# A minibinder interface on an R13L4/SHOC-2-like LRR protein

The target was a disease resistance R13L4/SHOC-2-like LRR domain-containing protein from Bilateria, possibly a single domain of it. The site comprised a short strand near its C-terminus and the adjoining loops and helices.

Target sequence: MRRNDKNQRKEHHHSAPPEEGTEMSYVDKGISNFGQLHLNYENSRLTNLTLSHNKITLLPSNISDLTSLESLNLWNNHIEELPATISALPNLKLLNVGMNRLNKLPRGFGSFQKLEILDLTYNNLNEHSLPGNFFFMPTLRALYLGDNDFEGFPEDVGHLTNLQILVLRENDIIDLPRQLGACNKLKELHIQAKKENLFENNFLFLG

Starting 80-residue binder: SRRARLLMDPITDAERALDRALQEAVAELARDPDTTNGEYIYVIAEVKSEHGFDNADIVLPDDGVTALVRLYDDDGRPLR

Backbone model:
Amino acid sequence: MRRNDKNQRKEHHHSAPPEEGTEMSYVDKGISNFGQLHLNYENSRLTNLTLSHNKITLLPSNISDLTSLESLNLWNNHIEELPATISALPNLKLLNVGMNRLNKLPRGFGSFQKLEILDLTYNNLNEHSLPGNFFFMPTLRALYLGDNDFEGFPEDVGHLTNLQILVLRENDIIDLPRQLGACNKLKELHIQAKKENLFENNFLFLG
Amino acid sequence: SRRARLLMDPITDAERALDRALQEAVAELARDPDTTNGEYIYVIAEVKSEHGFDNADIVLPDDGVTALVRLYDDDGRPLR
Repeated sequence: MRRNDKNQRKEHHHSAPPEEGTEMSYVDKGISNFGQLHLNYENSRLTNLTLSHNKITLLPSNISDLTSLESLNLWNNHIEELPATISALPNLKLLNVGMNRLNKLPRGFGSFQKLEILDLTYNNLNEHSLPGNFFFMPTLRALYLGDNDFEGFPEDVGHLTNLQILVLRENDIIDLPRQLGACNKLKELHIQAKKENLFENNFLFLG
Repeated sequence: SRRARLLMDPITDAERALDRALQEAVAELARDPDTTNGEYIYVIAEVKSEHGFDNADIVLPDDGVTALVRLYDDDGRPLR
């Protein structure tokens, strides 16, 4: 009566369980694509999705159908590009795509309506990687761009009027734009220049 | 009236020169009551770089009058 009941197995051994709550976490599970998650894109209640330390290379273009999503953590994957639809996620407040392989962001990336925290640490981004509307995210409070390849930083940063935290460590930046003064709520600035870049950028030995 | 403070005691001539320059720059900014947080941070960042201290964290506490400046060496360690 209890032993190896197929009905019991059927109830517990359907393919990966359907999306059950508001939070899902698949850390270090060898996930390579979103199809392995079996998400319900039509009626999703998911607010928090943690997929750090996986092998994801691409996000699906229907990612924006996860309309309840507030937090997406993709730290330490193999992502080389983001779908243009990522910024159509209507409730996203936190996006972490740090420690990936990004060298550009999609057109219209600044179209997030509610994004507060953006972590792009440990990628291959530079000032030319940012789309024209990137700095027009009035909800952004914290921007992490450490360990990228910035040599200068765009003047448009002054449009981030709610920005409180800016992290630019381990880039090649020598000069900050004076328009940073327009960030009326800025509380923290973290900058460290790479030692070898300092020599290259200063040209102090031309004499 | 806002101030700037290094999070270590300045010992070398360069550190003492920076400490004085930060106090002067912040006092000048404070004469304008409309000076923004961004302006304080930008000026502090420029003054420290002009004095050869390229690596820093600059933090304005919520209700603090004093901007806190932590300097770092080239290996990412706090300067004392």

All structures and binding outcomes were computed rather than measured. In the starting model, the binder's second strand paired with target residues Lys187 to Ile191, while its second helix lay against target Leu176 to Leu189. Each mutant was built on the best design so far. Residues belong to the binder unless assigned to the target.

## The paired strand and neighbouring helix

The Asp54Asn + Ala56Tyr + Asp57Ala mutant was expected to bind far more weakly than the starting design. Asp57 had formed a salt bridge with target Arg169 and a hydrogen bond with target His190, neither of which an alanine side chain can make. No reliable complex emerged, however, and the loss could not be assigned to one mutation.

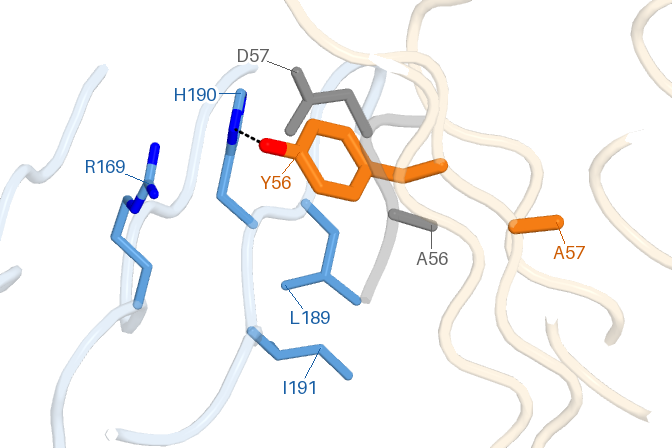
Ala56Tyr and Asp57Ala beside target Arg169, His190 and Ile191, with old side chains gray, new ones orange and target residues blue. Here and below, any dashes link polar atoms that lie close in one sampled model; the text goes by what most predictions agree on, which may be fewer bonds.

For Tyr42Lys + Asn55Leu + Ala56Tyr, the prediction was much worse binding, with no dependable placement. The Tyr42 ring had rested on target Leu176, Pro177 and Arg178, and Asn55 had hydrogen-bonded to the backbone of target Ala193. Lysine may have covered that surface poorly, and leucine lacked a polar side chain.

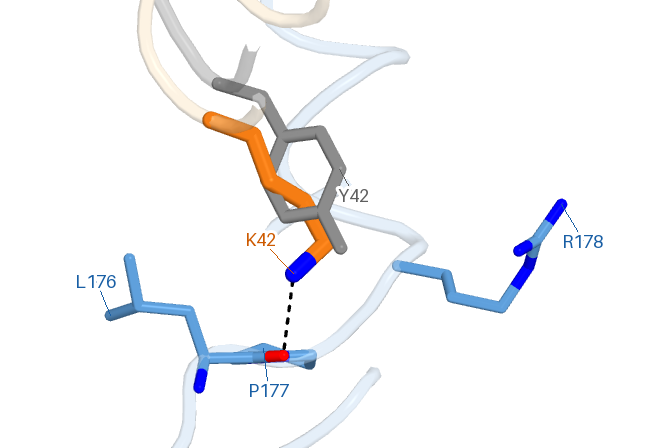
Tyr42Lys with target Leu176, Pro177 and Arg178.

Against the best design so far, Tyr42Ala + Ala45Leu + Asp57Ile lost heavily on predicted binding. It removed both the ring beside target Pro177 and the charge facing target Arg169, and enlarged a residue that had grazed target Leu176 and Leu189. Its new contacts were unresolved.

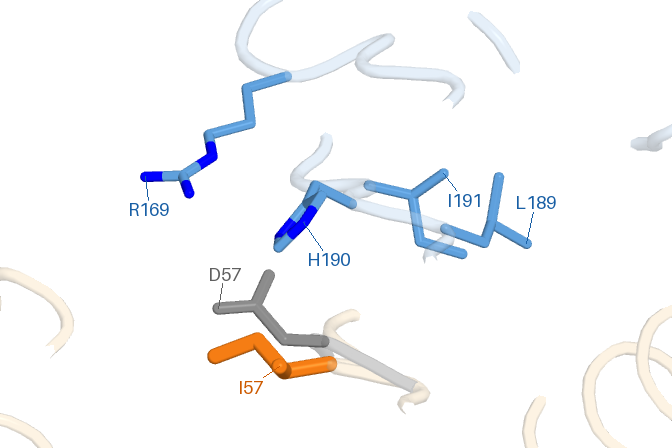
Asp57Ile, laid onto the earlier pose, near target Arg169 and His190.

In the Asp54Lys + Val59Ala + Leu60Glu mutant, the modelled interaction was greatly weakened and its geometry uncertain. Val59 had contacted target Glu188, and Leu60 had shared a backbone hydrogen bond with target Lys187. Alanine favors strands less than valine does, so the pairing may have suffered indirectly.

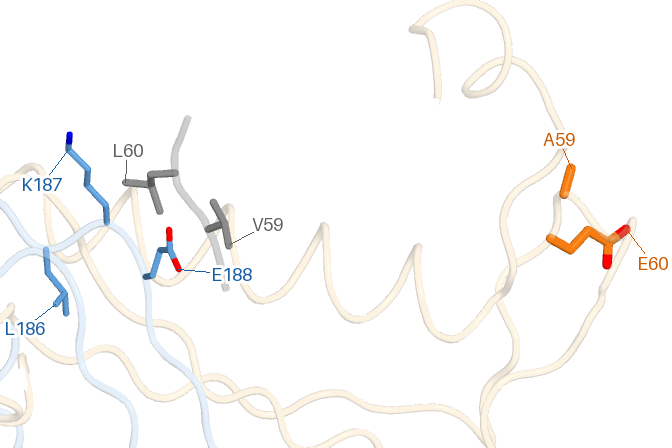
Val59Ala and Leu60Glu, laid onto the earlier pose, with target Leu186, Lys187 and Glu188.

The Asp54Thr + Ile58Met + Val59Tyr mutant was expected to bind more weakly, a smaller drop than the preceding ones. The Ile58 backbone had bonded to target Leu189. Replacing adjacent β-branched residues, which suit an extended chain, perhaps loosened the strand, although no trustworthy pose showed this.

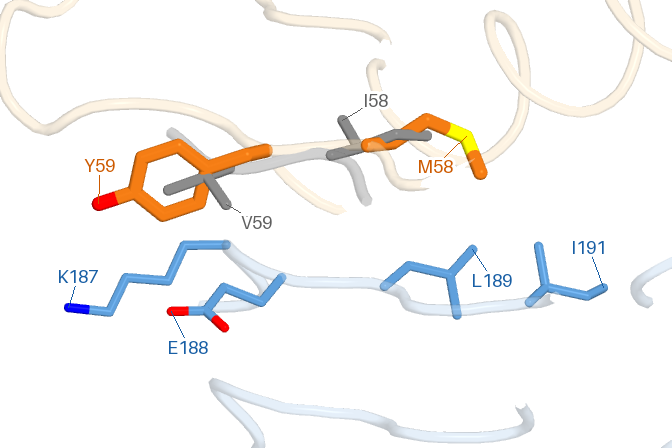
Ile58Met and Val59Tyr with target Lys187, Glu188, Leu189 and Ile191.

For Asn55Ser + Ile58Thr + Leu60Met, the computed verdict was far worse. The original residues had bonded to the target backbone at Ala193, Leu189 and Lys187, respectively. Serine's shorter reach or threonine's polarity may have mattered, but the mutant could not be positioned reliably.

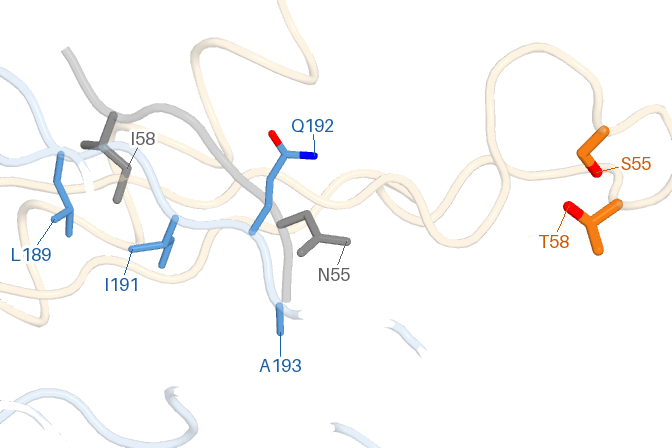
Asn55Ser and Ile58Thr, superimposed on the earlier pose, with target Leu189, Gln192 and Ala193.

Against the best design so far, Glu46Leu + Leu60Glu + Asp62Glu was predicted to lose by a wide margin. Glu46 had only brushed target Leu176, whereas Asp62 had formed a salt bridge with target Lys187. Keeping that negative charge and adding another nearby did not suffice for a well-defined complex.

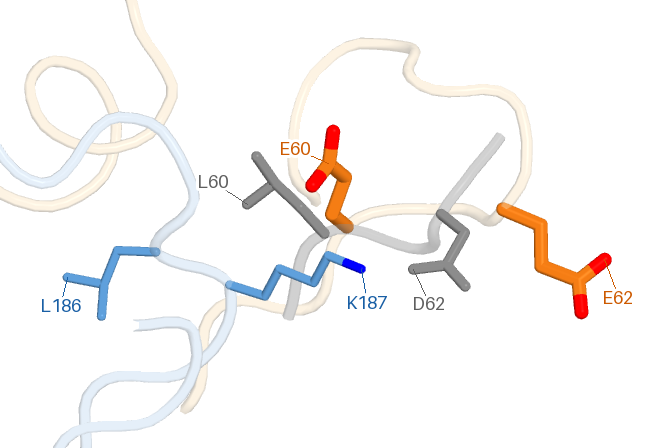
Leu60Glu and Asp62Glu with target Leu186 and Lys187.

## The helix face and adjacent strand positions

In the Gly38Gln + Glu46Arg + Ala56Lys mutant, the computed interaction was sharply weakened, leaving no clear pose. The backbones of Gly38 and Ala56 had bonded to target Cys183 and Ile191, respectively. A side chain at position 38 may have obstructed the helix's close approach to the target loop.

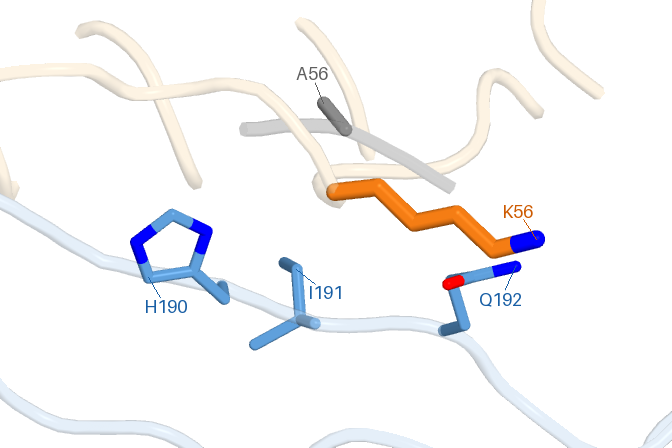
Ala56Lys, laid onto the earlier pose, with target His190, Ile191 and Gln192.

The Glu46Tyr + Asp54Gln + Ile58Val mutant was expected to bind much more weakly. Glu46 and Asp54 had made only glancing contacts, and valine retained the branching of Ile58 opposite target Leu189. The old contacts did not explain so large a loss, and the new ones were undetermined.

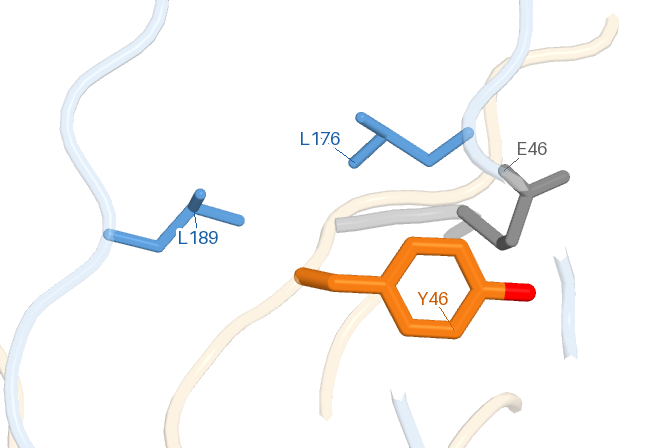
Glu46Tyr, superimposed on the earlier pose, near target Leu176 and Leu189.

For Lys48Glu + Asp57Glu + Asp74Gly, the prediction was far worse binding, without a settled arrangement. Lys48 had leaned on target Ile191, and Asp74 had skimmed target Lys195. A carboxylate at position 48 may have suited its hydrophobic neighbour less than lysine's longer aliphatic stem did.

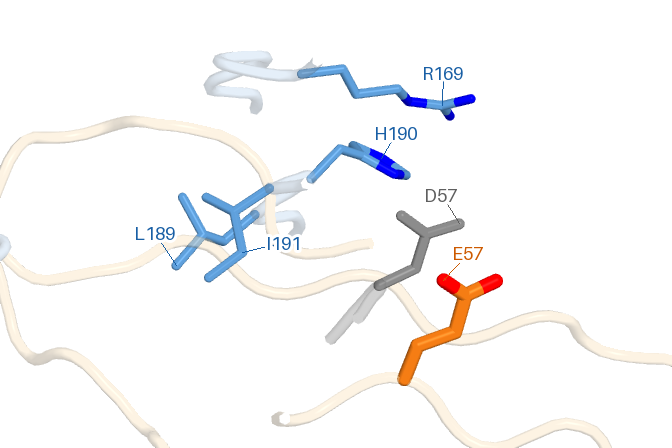
Asp57Glu, laid onto the earlier pose, with target Arg169 and His190.

Against the best design so far, Asn37Leu + Tyr42Asp + Glu46Val fell far behind in predicted binding. Asn37 had lightly touched the target loop from Cys183 to Leu186. No reliable pose was obtained, but a small, charged aspartate was unlikely to replace the packing of Tyr42 against target Pro177 and Arg178.

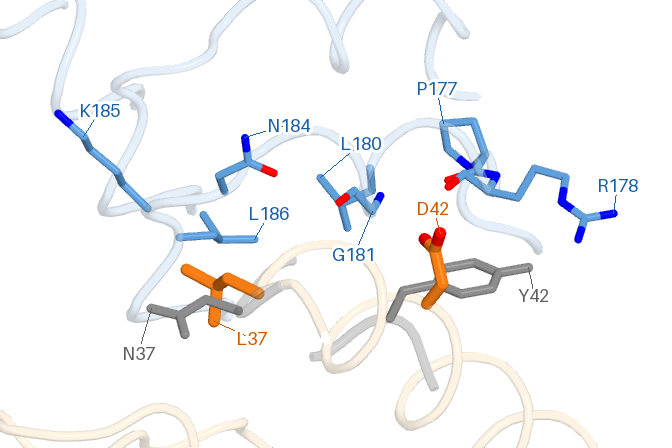
Asn37Leu and Tyr42Asp, laid onto the earlier pose, with target Pro177, Arg178, Asn184 and Leu186.

In the Gly38Asn + Asn55Glu + Asp57Ile mutant, the modelled interaction was severely weakened and poorly defined. The replaced residues had bonded to target Cys183, Ala193 and His190, respectively. Crowding at the helix, altered polar contacts along the strand, or both could have contributed.

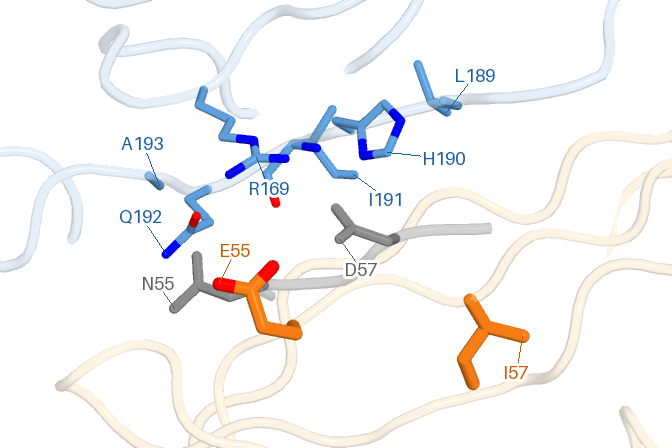
Asn55Glu and Asp57Ile, superimposed on the earlier pose, with target Arg169, His190, Gln192 and Ala193.

The Gly38Ala + Ile41Leu + Asp57Glu mutant was expected to bind far more weakly and could not be placed with confidence. Ile41 had nestled against target Leu186, Lys187 and Leu189. Because all three mutations were conservative, the result suggested a need for precise shape at one or more of these positions.

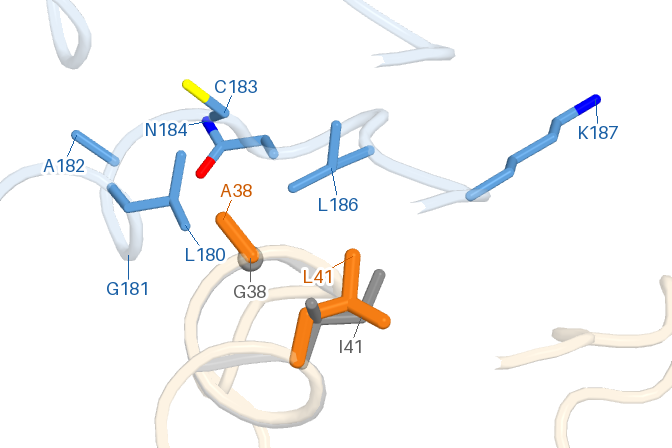
Ile41Leu and Gly38Ala, laid onto the earlier pose, with target Cys183, Leu186 and Lys187.

## The surface around target Leu189 to Ile191

For Lys48Leu + Asp54Asn + Ala56Tyr, the prediction was far better binding, and this mutant replaced the starting design as the best so far. Tyr56 kept the backbone hydrogen bond to target Ile191 and also packed against that residue, plausibly burying hydrophobic surface. Asn54 made light contacts with target Ile174 and Ile191 to Ala193. Leu48, unlike lysine, had no persistent target contact, and Tyr42 lost its packing against target Leu176. Asp54Asn + Ala56Tyr had fared poorly with Lys48 and Ala57 present, so any benefit apparently depended on the surrounding residues.

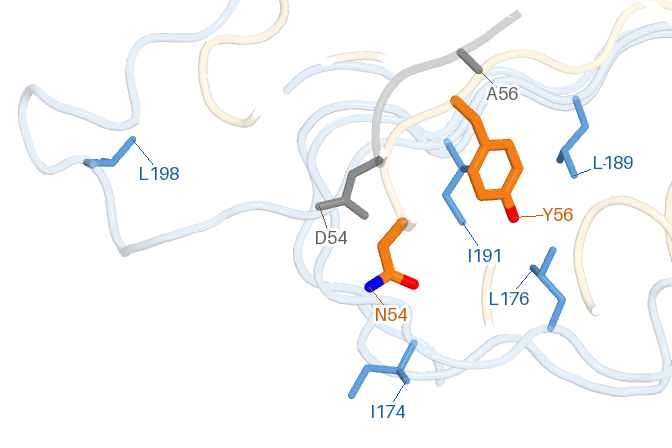
Ala56Tyr and Asp54Asn with target Ile174, Leu176, Leu189, Ile191 and Leu198.

Against this new best design, Met8Pro + Asp57Ala + Pro61Asp won on predicted binding and was carried forward. Asp57 had already lost its salt bridge to target Arg169; alanine now gave up the hydrogen bond to target His190 but still packed there. Positions 8 and 61 had no lasting target contact before or after. Elsewhere, Asn54 gained a backbone hydrogen bond with target Ala193, and Leu60 packed against target Lys187, which lost its salt bridge to Asp62. The strand may have seated better, but no single mutation could be credited.

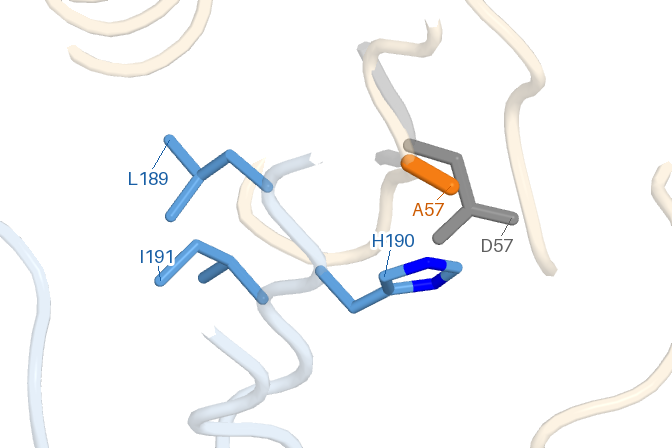
Asp57Ala with target Leu189, His190 and Ile191.

In the Asn37Gln + Ala45Met + Leu60Pro mutant, the computed interaction was greatly weakened, with no credible pose, and the mutations were not kept. In the parent, Asn37 had bonded to the backbone of target Leu186, and Ala45 had grazed target Leu176 and Leu189. Proline lacks an amide hydrogen and distorts strands, so it may have broken the pairing with target Lys187; the longer glutamine and methionine may also have fitted poorly.

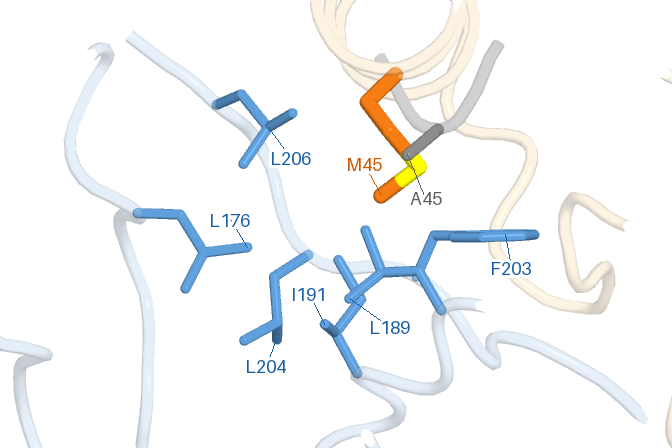
Ala45Met with target Leu176, Leu189, Ile191, Phe203, Leu204 and Leu206.

## The whole interface

The best design overall carried Met8Pro + Lys48Leu + Asp54Asn + Ala56Tyr + Asp57Ala + Pro61Asp. It was predicted to bind far better than the start, through a confidently modelled interface.

Final sequence: SRRARLLPDPITDAERALDRALQEAVAELARDPDTTNGEYIYVIAEVLSEHGFNNYAIVLDDDGVTALVRLYDDDGRPLR

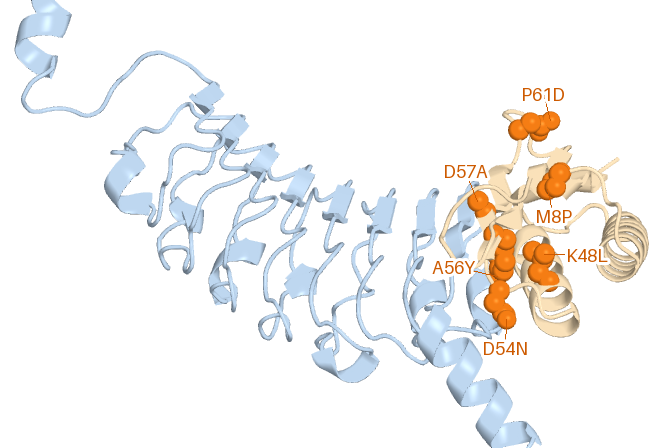
The final complex, with the target pale blue, the binder pale orange and the mutated side chains as orange spheres.

The predictions favored a binder that paired with the target strand, through backbone bonds from Asn54, Tyr56, Ile58 and Leu60 to target Ala193, Ile191, Leu189 and Lys187, respectively. The preferred side chains were an amide at 55, β-branched residues at 58 and 59, leucine at 60, and an aromatic ring at 56 when accompanied by Leu48 and Asn54. In that setting alanine sufficed at 57, and salt bridges to target Arg169 and Lys187 were dispensable.

On the helix, they favored glycine at 38 against target Cys183, hydrophobic Ile41 against target Leu186 and Leu189, and aromatic Tyr42 over target Pro177 and Arg178. Polar contacts lined the edges, linking Thr36 to target Gly181, Asn37 to target Leu186, Ser49 to target Ile174 and Asp175, and Asp75 to target Lys195.

The predictions disfavored mutants that added a side chain at 38, removed the ring at 42, or replaced Glu46, Asn55, Ile58, Val59 or Leu60. Because mutations always came in groups, these cautions applied to combinations and were not established for any single residue.